Designing a nanobody against universal stress protein UspA

How can one binder suit a surface that is both oily and charged? On this site of UspA from Desulfovibrionaceae, hydrophobic side chains lie among glutamates, basic residues and the backbone of a beta strand. A binder has to cover the nonpolar parts while replacing the hydrogen bonds that any buried polar groups once made with water.

The target sequence is: MEITKILLPVDGSEYSLNAAAEALDLAKKFDAKIIVLYCSETFQNLKQFKDFSVESLEYANHVLTPVRELLEKHQAKFTEHVVDSSPSIEIPRMAEKENVDMIIMAPRGTNPLASILLGSVTTRVLKQAPCNVLVVHKKH

The starting nanobody is: QVQLVETGGGLVQPGGSLRLSCTASGFTVSNYVMTWYRQAPGKQRELVAVIDGLYGSTNYTDSVRGRFTISRDNTKNMVYLQMNSLKPEDTAVYYCNVLGRSSWGQGTQVTVSS

Backbone model:
């Protein structure tokens, strides 16, 4: 199995930071590049980008910063991408567009419910992904 | 060491144009979300423009949309802000930065007055 490009969707939850740590580990082993994707749901109700608010960008910053710091600390190869789109649609679309070898993601987003349930985004991505998906659980 | 140096400011009449440049060293601009901010005297620093890392998609605050254009040159590791149709309310020190970084350069002064 050859992995050169990893898609890492993030949403600010502790679960997405766990996924980032796994993506880092695999990227180092395969010398792969990580695409860090944040989908801004604040703009989902609009057909086109409208003017963003400082609050919307500040929230994207909150989501990206912990992942960026982790990846930089360990000298990972990565790029950041922010898009105004549904993660359920954008994650499979970007994985195909970029010829991603693996999607690494959390089992759920910011919803704090039960560790045995997959979130709606993750479930949708598992059904539609054009490549292997690694769902990262933090459990012992 | 990460450094960002802003240049290209100056005194310009209303309706005029300026192009600001941001030279980055110690990191690759196309890996990050790059921003321009501005700070007028006595006011908080405010976001002006942003350019995405992967595809270079752009966005702007309302007050500059249609007048300002953020761009980058990845071969020179530079970010630009083309400012057209300048107004007195655009008078400020302009800063470039990586989204979320707390260290700021010296900025470049833009003064729009008749």

No measurement backs the structures or outcomes described here; all are computed predictions. Residues are numbered sequentially along each chain, without an antibody numbering scheme. Each round changes the nanobody and is compared with the reference, the best design so far, which is initially the starting sequence.

What comes of changing aspartate 52 to methionine and tyrosine 55 to leucine, both in CDR2? The variant is far inferior by the score and has no reliable pose. In the reference, binder Asp52 hydrogen-bonds to target His81 and the backbone of Val82, while binder Tyr55 bonds to target Glu98. The nonpolar replacements cannot supply these bonds, a plausible cause of the decline.

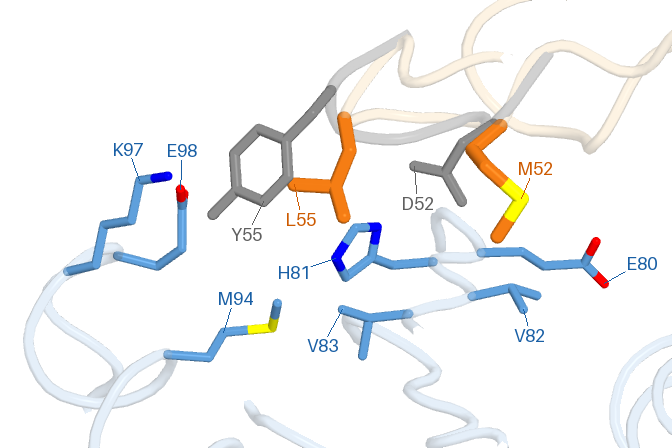
Aspartate 52 to methionine and tyrosine 55 to leucine, laid onto the earlier pose near target His81, Val82 and Glu98, with old side chains gray, new ones orange and target residues blue. Only one of the repeated predictions is pictured each time, with dashes for its possible hydrogen bonds; the text goes by what most predictions agree on, which may be fewer bonds.

How about asparagine 31 to glycine and tyrosine 32 to phenylalanine in CDR1, with leucine 99 to glycine in CDR3? These are predicted to diminish binding greatly, leaving the placement uncertain. Binder Asn31 normally rests on target Phe78, binder Tyr32 hydrogen-bonds to target Glu72, and binder Leu99 lies against target Leu57 and Asn61. Two side chains and a hydroxyl disappear together, so no single loss can be blamed.

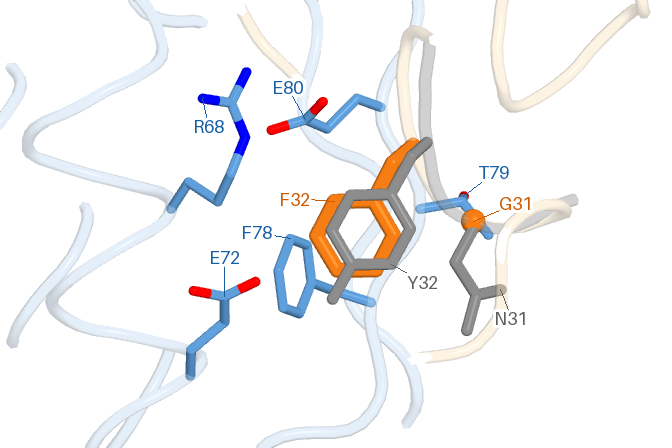
Tyrosine 32 to phenylalanine and asparagine 31 to glycine, beside target Arg68, Glu72 and Phe78.

What follows from tyrosine 55 to phenylalanine and leucine 99 to serine? The score marks this pair as much inferior, and no dependable complex emerges. Phenylalanine keeps the ring that lies on target His81, Met94 and Lys97, but lacks the hydroxyl for Glu98. Serine offers target Leu57 little nonpolar surface. Either could contribute.

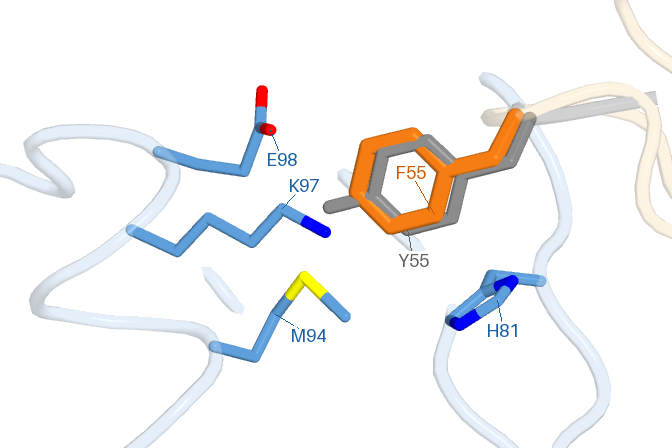
Tyrosine 55 to phenylalanine, near target His81, Met94, Lys97 and Glu98.

What happens with threonine 28 to phenylalanine in CDR1 and leucine 54 to phenylalanine in CDR2? Predicted binding diminishes sharply, without a settled pose. Binder Thr28 has no lasting target contact, whereas binder Leu54 nestles against target Ile35, His81 and Met94. A broad, rigid ring may fit poorly there, although that change is not tested alone.

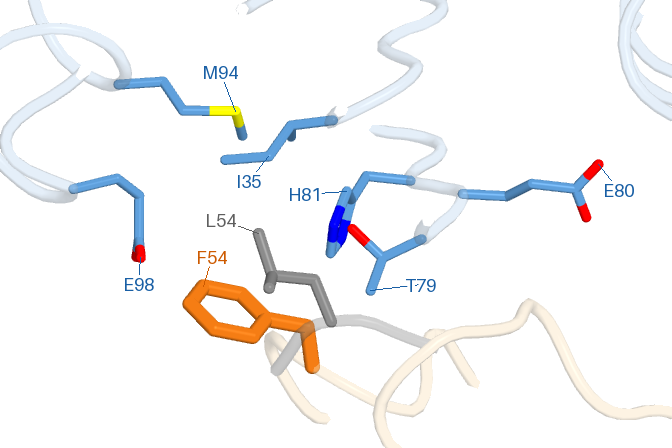
Leucine 54 to phenylalanine, among target Ile35, His81 and Met94.

Where do tyrosine 32 to leucine, leucine 54 to serine and leucine 99 to valine lead? They give a far inferior design by the score, with no trustworthy placement. All three side chains shrink. The binder gives up the ring against target Arg68 and Phe78, the hydroxyl for Glu72 and much of the bulk against Ile35, which probably adds up to a poorer fit.

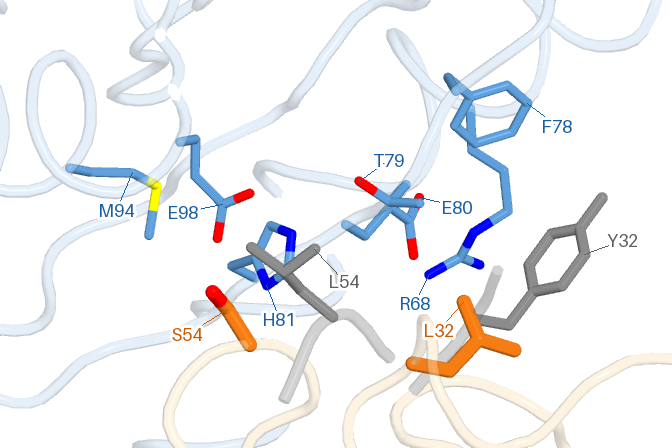
Leucine 54 to serine and tyrosine 32 to leucine, with target Arg68, Phe78, His81 and Met94.

What is the effect of asparagine 31 to glycine, glycine 53 to aspartate and leucine 54 to asparagine? Binding is predicted to diminish steeply, and the pose is unresolved. In the reference, all three binder residues make backbone hydrogen bonds with the backbone of target Glu80. New side chains need not break such bonds, but aspartate brings negative charge toward that glutamate, and asparagine puts an amide on a largely nonpolar patch.

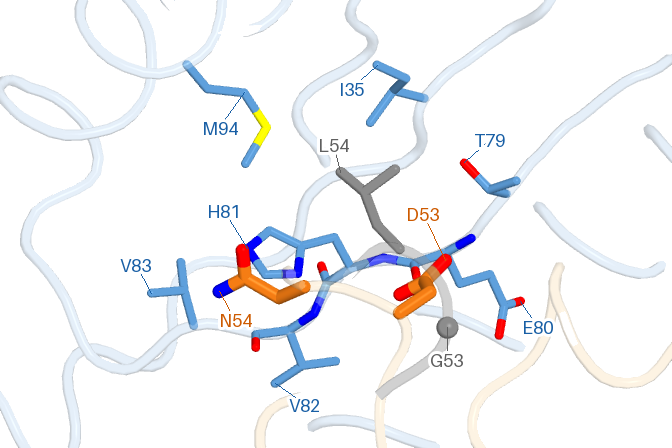
Leucine 54 to asparagine and glycine 53 to aspartate, laid onto the earlier pose by target Ile35, Glu80 and His81.

How do leucine 54 to valine and tyrosine 55 to histidine fare? By the score they are greatly inferior, and the binder finds no convincing position. Valine remains hydrophobic and histidine can still hydrogen-bond, but both are shorter than the originals. They may fall short of target Ile35 and Glu98, respectively.

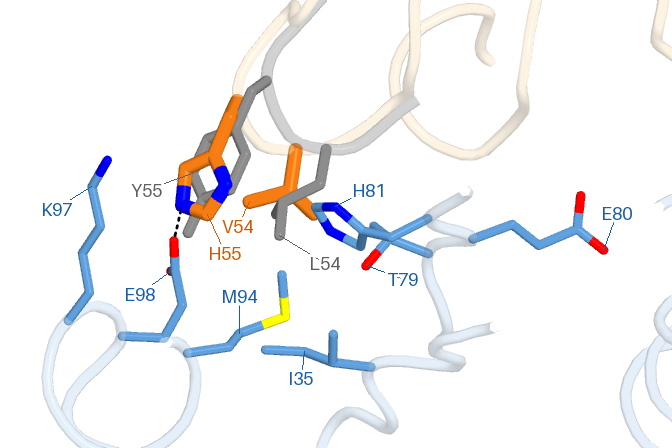
Tyrosine 55 to histidine and leucine 54 to valine, near target Ile35, His81 and Glu98.

What about valine 33 to arginine in CDR1, with leucine 99 to valine? This variant is inferior by the score. Binder Arg33 lies against target Val82, which the valine only grazed, but gains no salt bridge with nearby Glu80. Binder Val99 keeps the contact with target Asn61 and the backbone bond to Arg68, yet no longer covers Leu57. A charge placed on a hydrophobic residue may be costly, though the two effects cannot be separated.

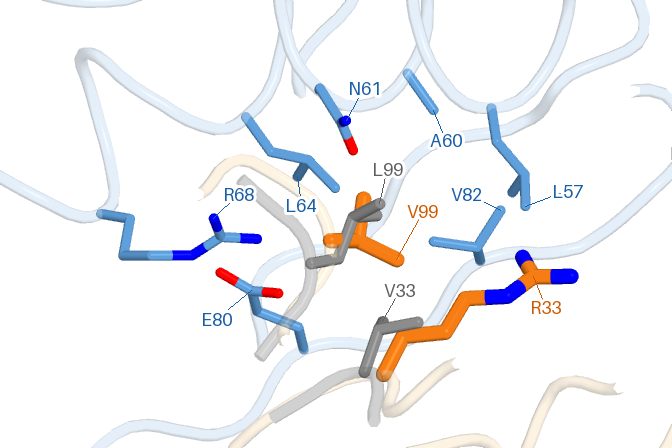
Leucine 99 to valine and valine 33 to arginine, with target Leu57, Asn61, Glu80 and Val82.

What results from asparagine 31 to phenylalanine, tyrosine 55 to histidine and, also in CDR2, asparagine 59 to leucine? The trio is predicted to diminish binding severely and yields no credible pose. The binder's two asparagines sit against target Phe78 and Phe52, so hydrophobic replacements look reasonable. Any benefit may be hidden by poor shape or by histidine's shorter reach toward target Glu98.

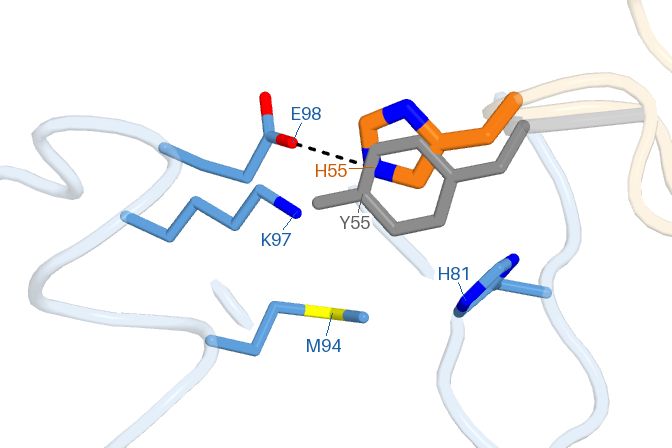
Tyrosine 55 to histidine, beside target His81, Lys97 and Glu98.

How does the design respond to tyrosine 32 to arginine and tyrosine 55 to glycine? It comes out inferior by the score. Binder Arg32 forms salt bridges with target Glu72 and Glu80, but sits close to the like charge of Arg68. Binder Gly55 makes no lasting contact, and binder Leu99 loses its backbone bond to target Arg68. A pose survives without the tyrosines, but the salt bridges apparently do not repay the losses.

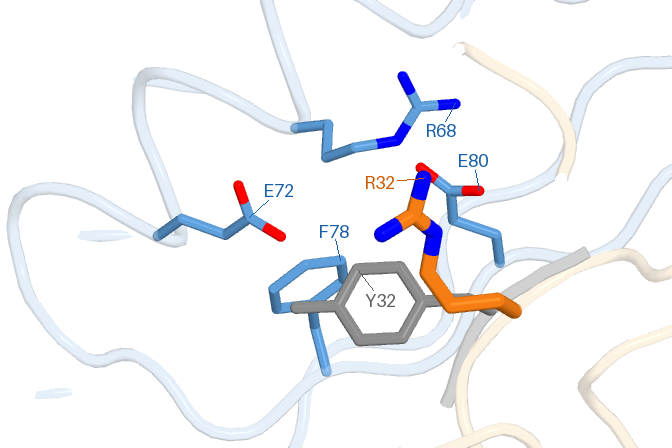
Tyrosine 32 to arginine, among target Arg68, Glu72, Phe78 and Glu80.

What do tyrosine 32 to serine, glycine 53 to proline and leucine 99 to histidine bring? They leave the design far inferior by the score, its placement in doubt. Serine cannot match the ring's coverage of target Arg68 and Phe78, and histidine is a more polar neighbor for Leu57. Proline restricts the backbone and has no amide hydrogen, which could upset the pairing with target Glu80.

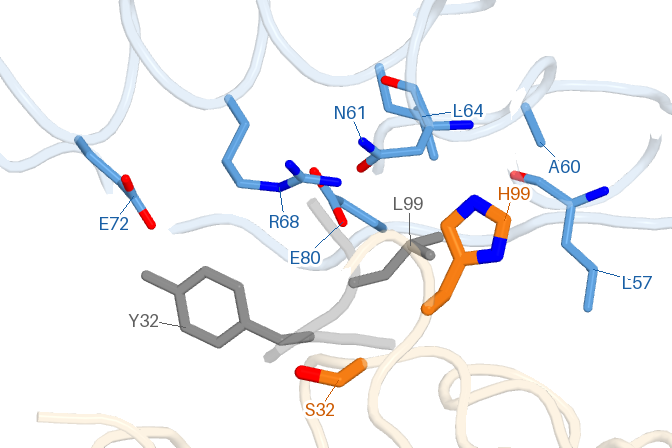
Leucine 99 to histidine and tyrosine 32 to serine, near target Leu57, Arg68 and Glu72.

What comes of asparagine 59 to tyrosine with leucine 99 to glycine? The pair is predicted to boost binding and becomes the reference. Binder Tyr59 keeps the contact with target Phe52, adds Leu57 and hydrogen-bonds to the backbone of Val82. Binder Gly99 only brushes the target, so the tyrosine may be taking over the leucine's job at target Leu57.

Neighbors adjust too. Binder Val33 and Val98 now meet target Leu64 and Arg68, respectively, and binder Tyr37 bonds to target Asn61. Meanwhile binder Val50 leaves target Phe52, and binder Tyr55 leaves target Met94. The credit belongs to both changes jointly.

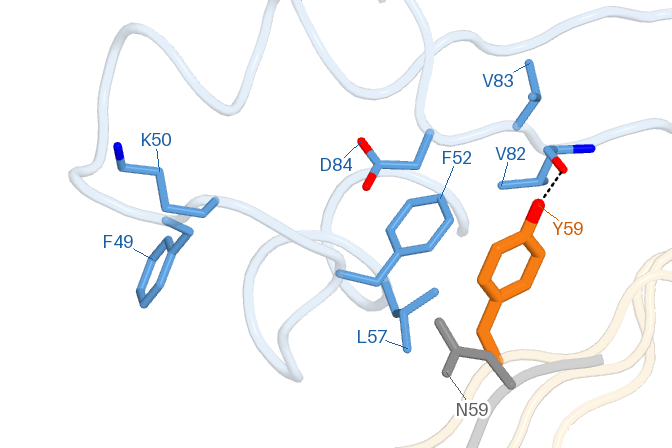
Asparagine 59 to tyrosine, with target Phe52, Leu57 and Val82.

What happens with leucine 54 to phenylalanine and tyrosine 59 to asparagine? Against the new reference this is much inferior by the score, with no reliable pose. Restoring asparagine removes the ring that covered target Leu57 while binder Gly99 is still too small to help. Phenylalanine may also crowd the spot where binder Leu54 meets target Ile35, Thr79, His81 and Glu98.

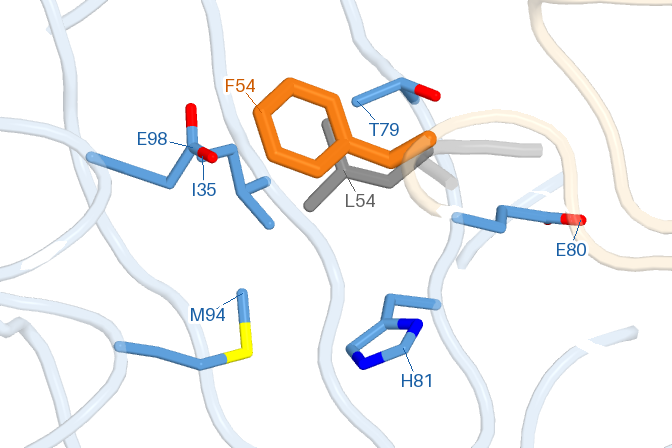
Leucine 54 to phenylalanine, laid onto the earlier pose near target Ile35, Thr79 and His81.

How about phenylalanine 27 to glycine and threonine 28 to phenylalanine in CDR1, with glycine 99 to tyrosine? The result is superior by the score, and all three changes carry forward into the reference. The pose shifts, and binder Tyr99 settles against target Tyr38, Ala60, Leu64 and Val82, with a backbone bond to Arg68. Binder Ser30 gains a backbone bond to target Thr79. In exchange, binder Val33 loses target Leu64 and a backbone bond to Glu80, and binder Tyr32 stops resting on target Glu72 while keeping their hydrogen bond.

A large ring on this hydrophobic patch is the likeliest explanation. Binder positions 27 and 28 make no lasting contact before or after, though an effect on loop shape remains possible.

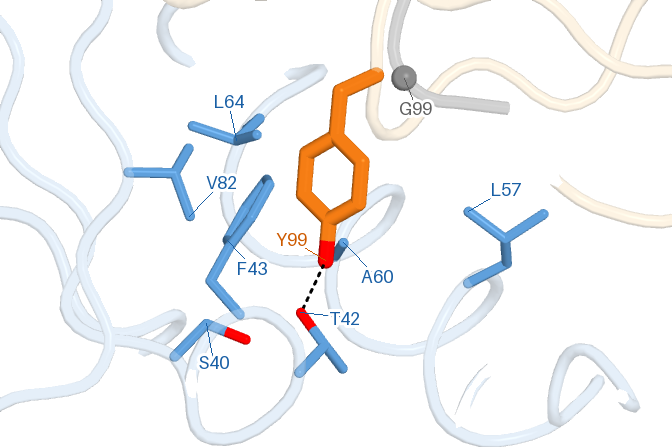
Glycine 99 to tyrosine, with the old binder laid onto the new pose near target Ala60, Leu64 and Val82.

Where do asparagine 31 to serine, tyrosine 32 to asparagine and tyrosine 55 to glycine lead? A large drop in binding is predicted, and the pose becomes uncertain. The reference uses these side chains to cover target Phe78, Arg68, His81 and Lys97 and to bond with Glu72 and Glu98. Trimming both CDR1 and CDR2 probably removes too much at once.

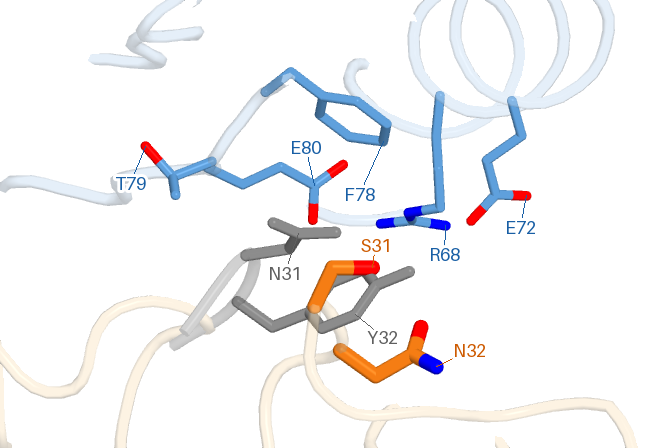
Asparagine 31 to serine and tyrosine 32 to asparagine, beside target Arg68, Glu72 and Phe78.

What follows from glycine 100 to threonine and serine 102 to tyrosine in CDR3? The score finds them far inferior. Both original residues merely skim the target. Binder Thr100 now touches target Thr65, while binder Tyr102 finds no steady partner. The pose shifts and recovers a few earlier contacts, but binder Tyr99 comes away from target Tyr38, Ala60 and Val82. The added bulk may be dislodging that ring.

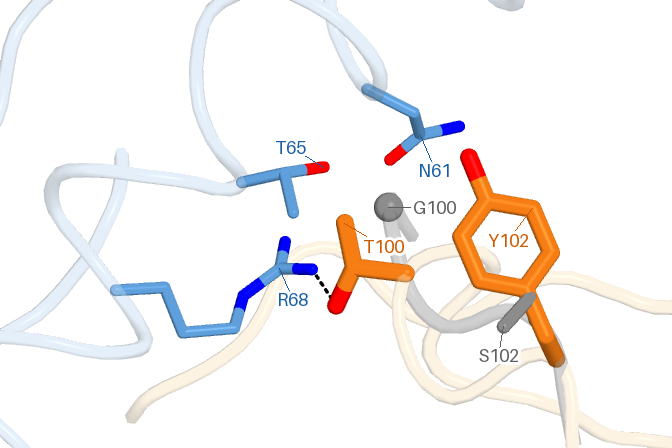
Glycine 100 to threonine and serine 102 to tyrosine, with the old binder laid onto the new pose by target Asn61, Thr65 and Arg68.

What is the effect of leucine 54 to asparagine, tyrosine 99 to arginine and, also in CDR3, arginine 101 to proline? They are predicted to diminish binding heavily, with no dependable pose. Polar or charged groups replace the side chains covering two hydrophobic patches, around target Ile35 and Leu64. Binder Arg101 makes only glancing contact, but proline could also distort the loop.

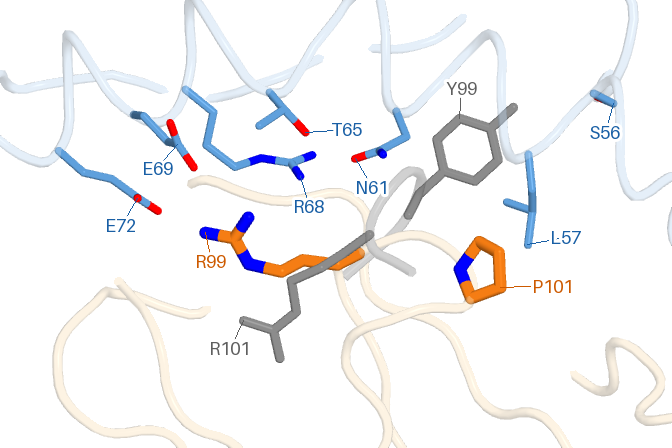
Tyrosine 99 to arginine and arginine 101 to proline, laid onto the earlier pose near target Leu57, Asn61 and Arg68.

The best design overall differs from the start by phenylalanine 27 to glycine, threonine 28 to phenylalanine, asparagine 59 to tyrosine and leucine 99 to tyrosine. It is far superior to the start by the score, and its interface is predicted with confidence.

Its sequence is: QVQLVETGGGLVQPGGSLRLSCTASGGFVSNYVMTWYRQAPGKQRELVAVIDGLYGSTYYTDSVRGRFTISRDNTKNMVYLQMNSLKPEDTAVYYCNVYGRSSWGQGTQVTVSS

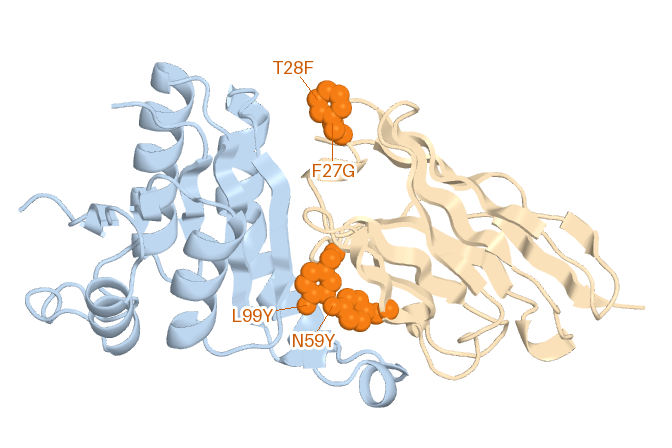
The whole final complex, with the target pale blue, the binder pale orange and the side chains that differ from the start as orange spheres.

So what does this target want from a binder? The predictions favor a large aromatic side chain at binder position 99, over target Tyr38, Ala60, Leu64 and Val82. They also favor tyrosine at binder position 59, which in the final pose lies on target Leu46. Nearby, binder Tyr37, Leu47 and Val50 offer hydrophobic surface to target Phe52, Phe49 and Phe43, respectively.

Along the target strand, they favor keeping binder Asn31 paired with the backbone of target Glu80, binder Asp52 bonded to target His81, and binder Leu54 against target Ile35 and Met94. Binder Tyr32 and Tyr55 each combine a ring for packing with a hydroxyl for a glutamate, target Glu72 and Glu98 respectively.

The predictions disfavor replacing that leucine or those two tyrosines, putting charge on the hydrophobic patches, introducing proline at binder position 53 or 101, and adding bulk at 100 and 102. Since every round combines changes, these preferences are inferences from patterns and remain untested one residue at a time.